The target is a methyltransferase domain-containing protein from Campylobacterales, possibly a single domain of it.

Target sequence: MNLIQFQKTKSRNMAQKDKEKWDKKYNETPRLMKDRTPSPKVVEAIQYTRGKKALEIACGTGRNSIFLAENRFEVEAFDISEVAINHLKKQNIKNLTAIQKDLENFDIEKNSFDLIVQTNYLDRKIFPNLKEALKKDGIIVIETYMNHKENEKPPSNPLFLLKENELKEIFSDFEIIKYDEYFNEKHELYKMRKQAIIAKKL

Starting nanobody, numbered sequentially along the chain: QVQLQESGGGLVQPGGSLRLSCIASGRTSSINATGWFRQVPGKERTFVSGITSYKGFKYYVNSVKGRFTISRDRAKNTVYLQMNSLKPEDTAVYYCAAAVTPNKLDYWGQGTQVTVSS

Modelled complex:
């Protein structure tokens, strides 16, 4: 999703309010419902992945999950938005299971996934659970927004975005295959800095 | 589910120091980040400093960099804000807040007054 727009419209304190916000956003933004290409970081990450069991956190309408399913992964994809999940379910992709879920109550099976994908989403409390959910030698790929002086729409609360080097430090106990910080040159609504990591569990 | 309690505010002359404390209780393992915010009457709360729960990354608004230091004691579930070289414009009610839900400050303390006056 779009953490920047969430921060501009933020007004409520409940997981149900987050669901309602995102459901409304998907309903009101037809282009979010169209087929979208996967993140280049996700495309790159499958090259390092041994095995075919994948998890996507905050999948939206499924741009990454659909790509993974097309590459023969068995995919579990989670999002809080019922609108986004229902849109993804209508695609009837047999090796993709789309699940509407409040990610605050994240309970995922340990040592179960060869690949974990998280784009445009940040919840620091789930990183330990994501690490435990990976099999040995499993791959995690994360790409999301970070704080930077040149961000066009910085949040009023900088805790909502990554700090420089944060993912590299979070995964310092993994083998870091790739770490990048860059501006989103693809024209999303606003110029914003991204941070991405591809890391292997040892 | 998370309770926050601030302490350490007071009256101090310009150039003085104060140390604020924020003690967390309840389901503290659910906290993503803890931040300090301040509010002047009639205005909205603004960010001062924050620390993430995982790996302890620290953030400061530019106006306090070099003067304020955020730290934590994990054993005591306490986050500190050491405020040095205080200026009259630092006068405000200081609030501790905890982010549990992504992009949300779910829990707030009661606030502690800091007054910098000559």
């Amino acid at each position: 999703m779009n953490l920047i727009q969430f921060q501009k419209t933020k007004s409520r304190n409940m997981a149900q309010k987050d669901k309602e916000k995102w459901d409304k956003k998907y309903n009101e933004t037809p282009r979010l419902m169209k087929d979208r290409t996967p993140s280049p970081k996700v495309v790159e990450a499958i090259q390092y992945t041994r095995g075919k069991k994948a998890l996507e956190i905050a999948c939206g309408t499924g741009r990454n999950s659909i790509f993974l399913a097309e590459n023969r992964f068995e995919v579990e994809a989670f999002d809080i938005s019922e609108v986004a999940i229902n849109h993804l379910k209508k695609q009837n992709i047999k090796n993709l299971t789309a699940i509407q879920k409040d990610l605050e109550n994240f309970d995922i099976e340990k040592n179960s996934f060869d690949l974990i994908v998280q784009t445009n989403y940040l919840d620091r409390k789930i990183f330990p659970n994501l690490k435990e959910a990976l099999k040995k030698d499993g791959i995690i790929v994360i790409e999301t927004y970070m704080n930077h002086k040149e961000n066009e729409k910085p949040p009023s609360n900088p805790l909502f975005l990554l700090k420089e080097n944060e993912l590299k430090e979070i995964f310092s106990d993994f083998e870091i295959i790739k770490y990048d910080e860059y501006f989103n040159e693809k024209h999303e609504l606003y110029k914003m800095r991204k941070q991405a990591i591809i890391a292997k569990k040892l | 589910q998370v309770q926050l309690q601030e302490s350490g505010g007071g009256l101090v002359q310009p150039g003085g120091s104060l140390r604020l404390s924020c003690i967390a209780s309840g389901r503290t393992s659910s906290i993503n980040a803890t931040g300090w915010f301040r509010q002047v009457p009639g205005k909205e709360r603004t960010f001062v400093s924050g620390i993430t729960s995982y790996k302890g990354f620290k953030y400061y608004v530019n106006s306090v960099k070099g003067r304020f230091t955020i730290s934590r004691d994990r054993a005591k579930n306490t986050v500190y804000l050491q405020m040095n070289s205080l200026k009259p414009e630092d006068t405000a009610v200081y609030y501790c807040a905890a982010a549990v839900t992504p992009n949300k400050l779910d829990y707030w303390g009661q606030g502690t007054q800091v007054t910098v006056s000559s």

Nothing here is measured experimentally; all structures and effects on binding are computational predictions.

The first trial changes proline 102 to methionine and aspartate 106 to leucine in the binder's CDR3. Pro102 rests against the target's Tyr121 and Asp123, while Asp106 has no stable partner. Predicted affinity holds steady, so the starting design remains the template, the best design so far. The binder shifts, Met102 exchanges Asp123 for Leu122, and Leu106 finds no partner either. Binder Ala99 gains the target's Phe160 while Val100 loses a backbone hydrogen bond to Lys125, and these changes may cancel.

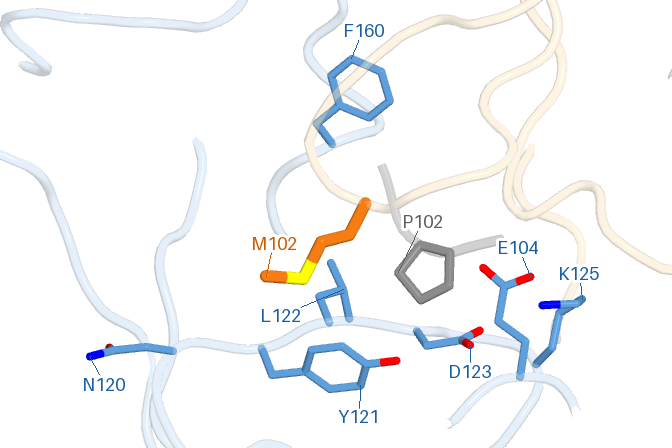
Proline 102 to methionine near the target's Tyr121, Leu122 and Asp123, with the old side chain gray, the new one orange and target residues blue. Each close-up shows one of several predicted models, with close polar atoms joined by dashes; the text counts only contacts that most of the models share.

Trial 2 mutates tyrosine 59 to aspartate in CDR2. The tyrosine lies against the target's Pro158, Leu159 and Lys163, and hydrogen-bonds to Glu166 and the backbone of Leu161 and Lys163. Modelled engagement of the target wanes. No reliable complex emerges, probably because a short, charged side chain cannot replace the ring's broad contact.

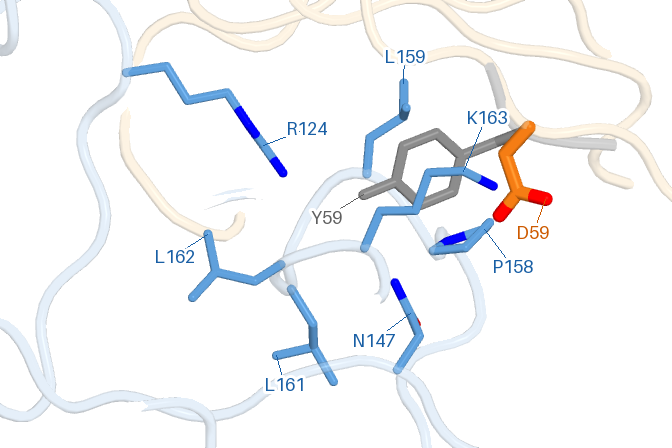
Tyrosine 59 to aspartate, with the target's Pro158, Leu159 and Lys163.

Trial 3 changes glycine 50 to glutamate, at a CDR2 position that only grazes the target's Leu159. The binder is expected to lose affinity relative to the template. Its placement becomes uncertain, which suggests there is little room for a side chain beside that leucine.

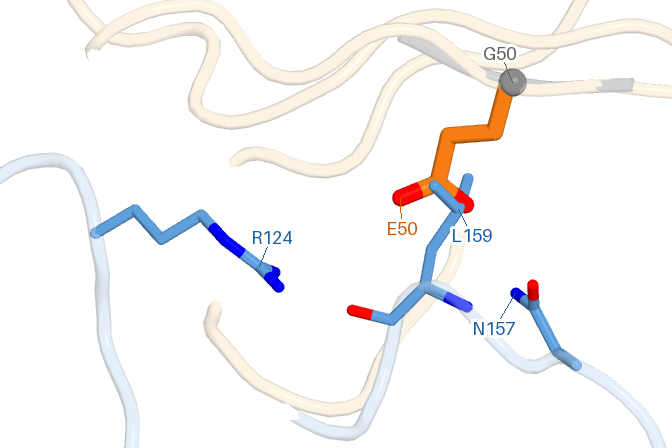
Glycine 50 to glutamate, overlaid on the template's binding position near the target's Arg124, Asn157 and Leu159.

Trial 4 converts lysine 104 to tyrosine in CDR3, where the lysine brushes the target's Met14 and Phe160. With tyrosine in place, computed binding is about the same as the template's. The ring meets those residues just as lightly, so the position appears peripheral.

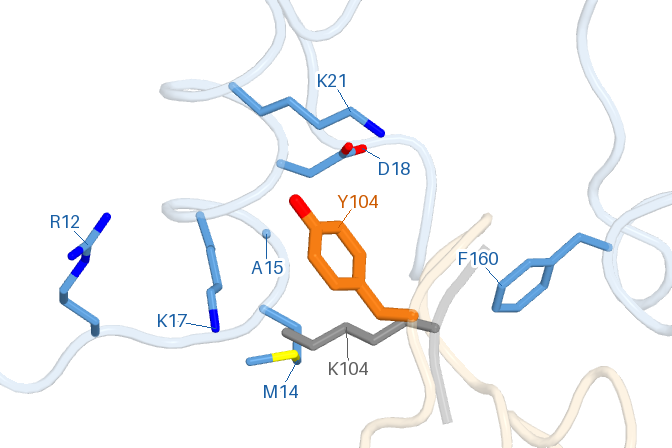
Lysine 104 to tyrosine, with the target's Met14, Asp18 and Phe160.

Trial 5 mutates lysine 55 to glutamine in CDR2, where the lysine leans on the target's Ile170. The prediction is that binding goes down. The variant has no dependable docking, perhaps because it lacks lysine's reach or its charge near the target's acidic Glu169.

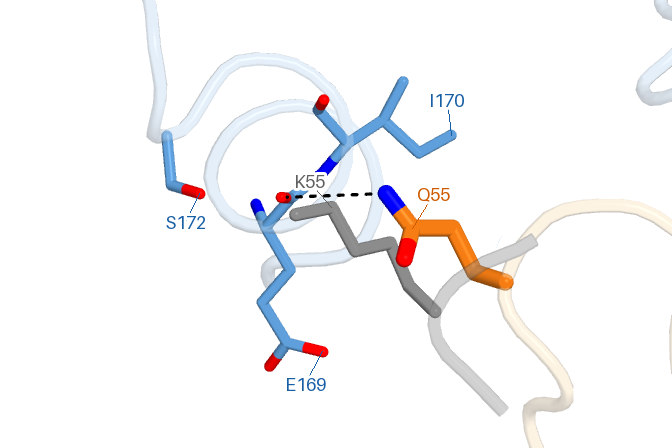
Lysine 55 to glutamine, with the target's Glu169 and Ile170.

Trial 6 combines asparagine 32 to leucine in CDR1 with proline 102 to alanine. Asn32 touches the target's Asp123 and Arg124, hydrogen-bonding to the former and to the backbone of the latter; Pro102 contacts Tyr121 and Asp123. Predicted binding strength seems lower than the template's, and the complex is poorly defined. Leucine cannot make the amide's hydrogen bonds and alanine offers little surface, but the two effects cannot be separated.

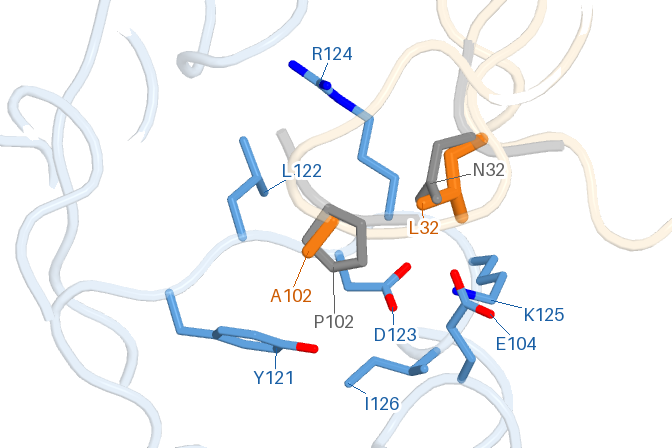
Proline 102 to alanine and asparagine 32 to leucine, overlaid on the template's binding position near the target's Tyr121, Asp123 and Arg124.

Trial 7 changes threonine 34 to asparagine in CDR1, where the threonine scarcely reaches the target's Leu159. Computed affinity holds steady. Asparagine is equally remote, which probably explains why the exchange matters so little.

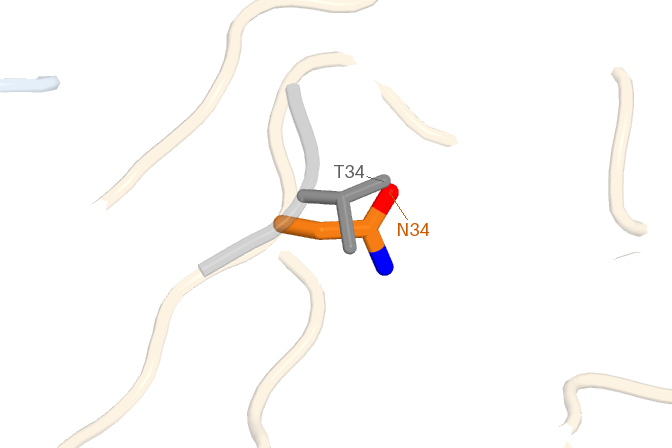
Threonine 34 to asparagine, with no target residue near enough to be drawn.

Trial 8 pairs glycine 50 to leucine with valine 100 to glycine in CDR3. Gly50 lies just within reach of the target's Leu159, and the backbone of Val100 hydrogen-bonds to Lys125. Predicted engagement wanes, and the binder cannot be placed with confidence. Crowding at position 50 would fit both this result and the glutamate result, although a more flexible CDR3 could also be responsible.

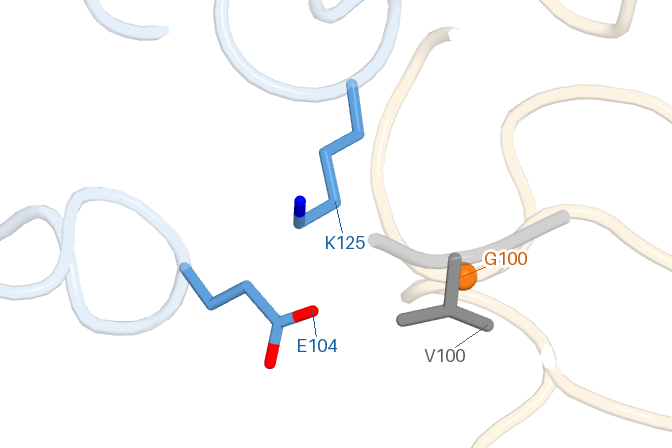
Valine 100 to glycine, overlaid on the template's binding position near the target's Glu104 and Lys125.

Trial 9 changes serine 29 to threonine and serine 30 to asparagine in CDR1, both of which skim the target's Lys125. The binder is expected to match the template in affinity. Both replacements still skim Lys125, Asn30 also brushes the target's Asn105, and binder Leu105 picks up Asn157. These additions seem too marginal to matter.

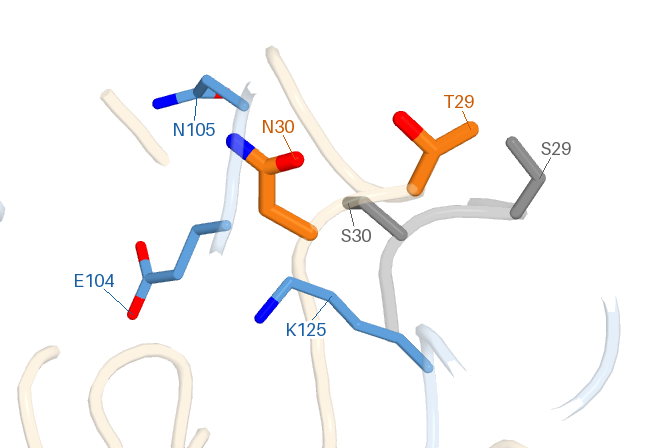
Serine 30 to asparagine and serine 29 to threonine, with the target's Glu104, Asn105 and Lys125.

Trial 10 mutates leucine 105 to phenylalanine in CDR3, where the leucine sits against the target's Phe160. With phenylalanine in place, modelled binding is far stronger, and the variant becomes the template. The ring spans the target's Asn157, Leu159 and Phe160, while binder Phe47 gains Asn157 and Asn103 gains Phe160. Fuller coverage of this largely hydrophobic patch apparently outweighs the loss of Asn32's packing against Arg124 and of Tyr59's hydrogen bonds to Leu161 and Glu166.

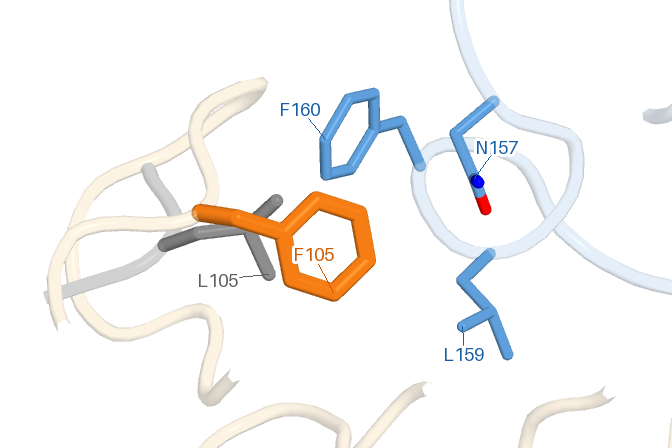
Leucine 105 to phenylalanine, with the target's Asn157, Leu159 and Phe160.

Trial 11 changes asparagine 103 to serine in CDR3, where the asparagine now rests on the target's Phe160. Here predicted binding is sharply down. Serine only grazes Phe160 and Lys21, although binder Phe57, Tyr59 and Val100 regain contacts with the target's Ile170, Glu166 and Lys125, respectively. Reduced coverage of Phe160 may be costly in this setting, but the contacts do not explain so large a drop.

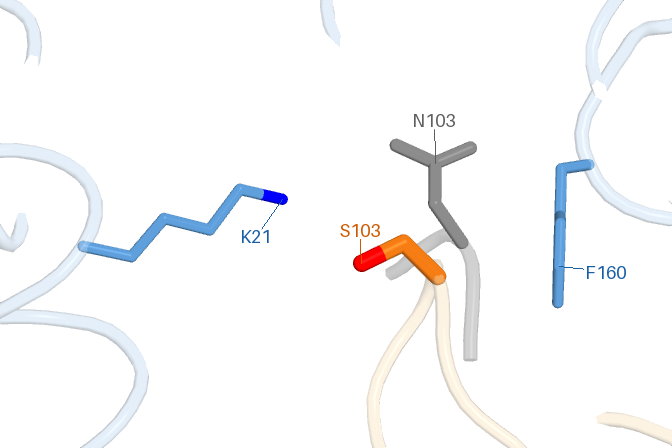
Asparagine 103 to serine, with the target's Lys21 and Phe160.

Trial 12 mutates tyrosine 59 to arginine. In this template the tyrosine hydrogen-bonds to the target's Asn147 and lies against Pro158, Leu159 and Lys163. Computed binding strength seems far lower, and no trustworthy complex results. Since both charges are disfavored here, the site probably depends on the tyrosine's ring and hydroxyl.

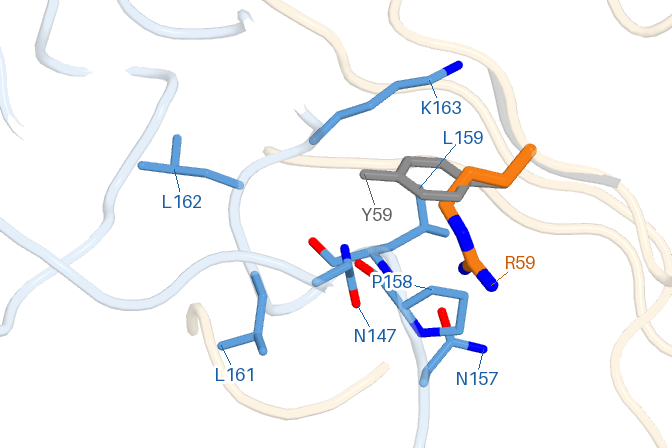
Tyrosine 59 to arginine, overlaid on the template's binding position near the target's Asn147, Pro158, Leu159 and Lys163.

Trial 13 combines phenylalanine 57 to methionine in CDR2 with proline 102 to leucine. Phe57 contacts the target's Lys163, Glu166 and Glu169, whereas Pro102 now only brushes Asp18 and Tyr121. Predicted affinity improves, and both mutations enter the template. Met57 keeps the same partners, Leu102 settles against Tyr121 and Asp123, and binder Asn32 and Lys55 gain Lys125 and Glu169, respectively. Flexible methionine may suit its long, charged neighbors, and leucine may fill space that proline leaves open, but neither can be credited alone.

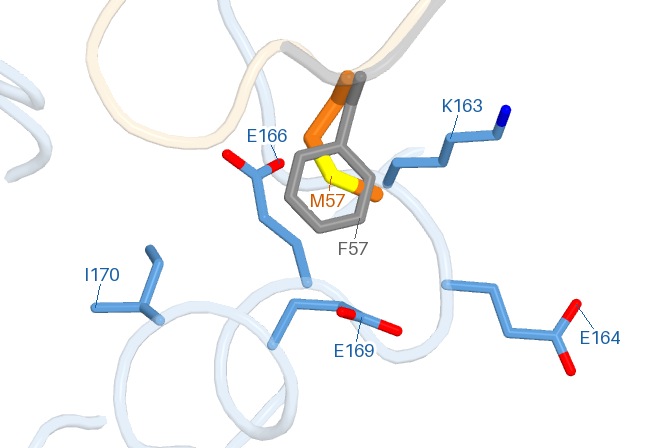
Phenylalanine 57 to methionine, with the target's Lys163, Glu166 and Glu169.

Trial 14 changes tyrosine 54 to valine in CDR2. The tyrosine nestles against the target's Phe127, Pro128 and Ile170 and hydrogen-bonds to Lys131. Modelled engagement wanes markedly, leaving no well-defined binding position. Valine is presumably too short to cover this hydrophobic surface, and it has no hydroxyl to offer Lys131.

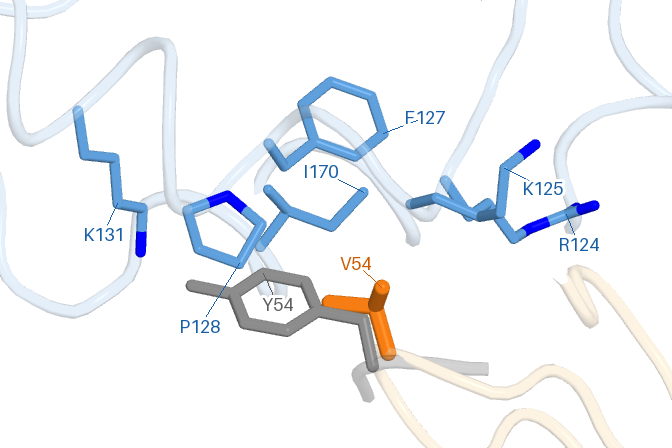
Tyrosine 54 to valine, overlaid on the template's binding position near the target's Phe127, Pro128, Lys131 and Ile170.

Trial 15 mutates lysine 55 to valine. The lysine runs along the target's Glu169 and Ile170, but also sits close to the like-charged Lys131. The binder is expected to lose much affinity relative to the template, and its docking is again unreliable. Together with the glutamine result, this suggests that lysine's length or charge is worth more than any repulsion costs.

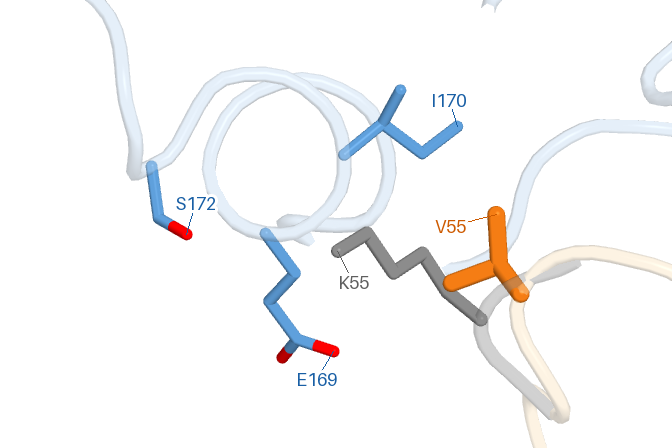
Lysine 55 to valine, with the target's Glu169 and Ile170.

Trial 16 changes serine 29 to glycine, where the serine has only glancing contact with the target's Lys125. With glycine in place, predicted binding is about the same. The glancing contact persists, and the binder's framework Gln1 reaches the target's Lys10. As with threonine, the side chain at position 29 seems to matter little.

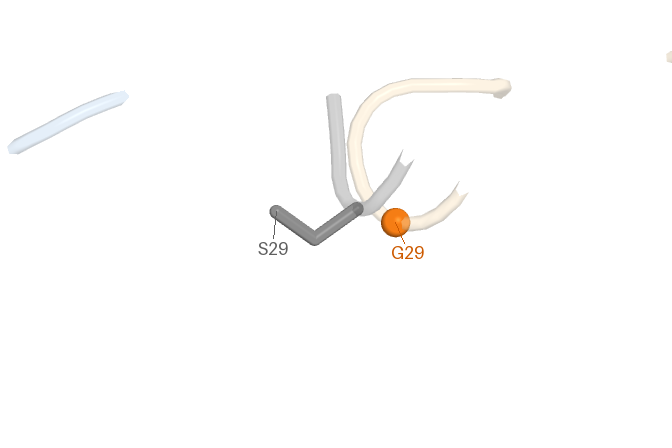
Serine 29 to glycine, with no target residue near enough to be drawn.

Trial 17 converts leucine 102 to isoleucine, where the leucine contacts the target's Tyr121 and Asp123. The prediction is that binding stays flat, so leucine is retained. Isoleucine keeps Tyr121 but loses Asp123, while binder Arg27 forms a salt bridge with the target's Glu104. Either branched hydrophobic side chain appears to serve.

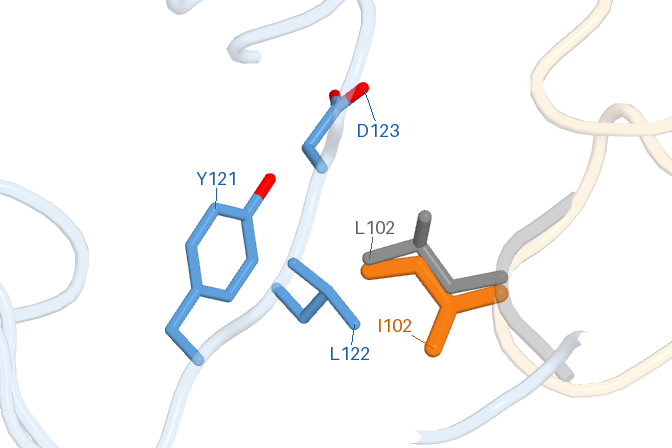
Leucine 102 to isoleucine, with the target's Tyr121, Leu122 and Asp123.

Trial 18 changes asparagine 103 to serine in the template carrying Met57 and Leu102, where the asparagine still rests on the target's Phe160. Computed binding strength seems higher, and the mutation is kept. Ser103 only brushes the target's Lys21, Ser156 and Phe160, but binder Leu102 moves from Tyr121 and Asp123 onto Leu122 and Phe160. The smaller serine may let leucine take over this hydrophobic surface, something the proline present in trial 11 presumably could not do.

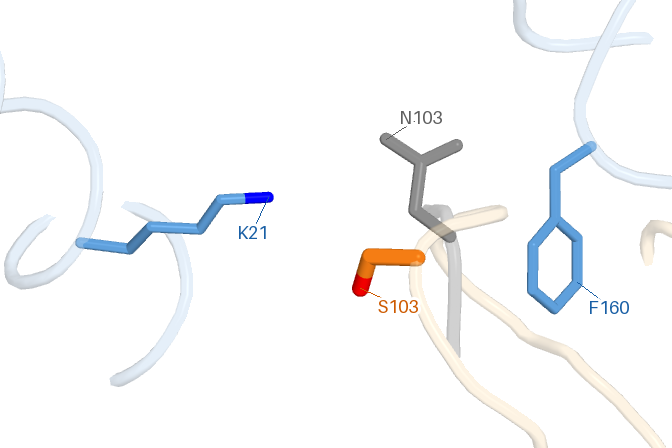
Asparagine 103 to serine, with the target's Lys21 and Phe160.

The best design overall carries phenylalanine 57 to methionine, proline 102 to leucine, asparagine 103 to serine and leucine 105 to phenylalanine. It is predicted to bind far better than the starting nanobody, through a confidently modelled interface.

Final sequence: QVQLQESGGGLVQPGGSLRLSCIASGRTSSINATGWFRQVPGKERTFVSGITSYKGMKYYVNSVKGRFTISRDRAKNTVYLQMNSLKPEDTAVYYCAAAVTLSKFDYWGQGTQVTVSS

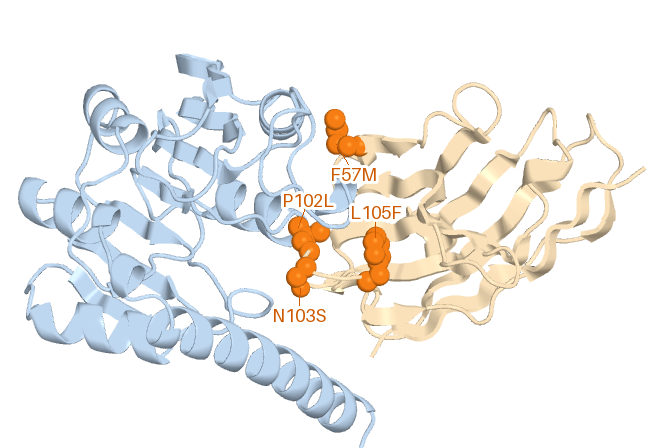
The final complex, with the target pale blue, the binder pale orange and the side chains that differ from the start as orange spheres.

The predictions favor a binder that covers the target's loop and helix from Asn157 to Phe160 with large nonpolar side chains. Phenylalanine at binder position 105 is the clearest single gain, alongside the existing framework Phe47. Leucine at 102 extends this coverage to the target's Leu122, and serine at 103 is favored only in the design that also has Leu102 and Met57.

In CDR2, the predictions favor tyrosine at 54 for the target's Phe127, Pro128 and Lys131, tyrosine at 59 for Asn147, Pro158, Leu159 and Lys163, and lysine at 55 along Glu169 and Ile170, with methionine accommodated at 57. In CDR1, Asn32 supplies hydrogen bonds to the target's Asp123 and Arg124 and is probably worth keeping, while Arg27 pairs with Glu104 in the final model. Binder positions 29, 30, 34, 104 and 106 appear tolerant of the changes tried. The changes to avoid are a bulky residue in place of Gly50, a charge at 59, a small side chain at 54, and a shorter, neutral replacement for Lys55.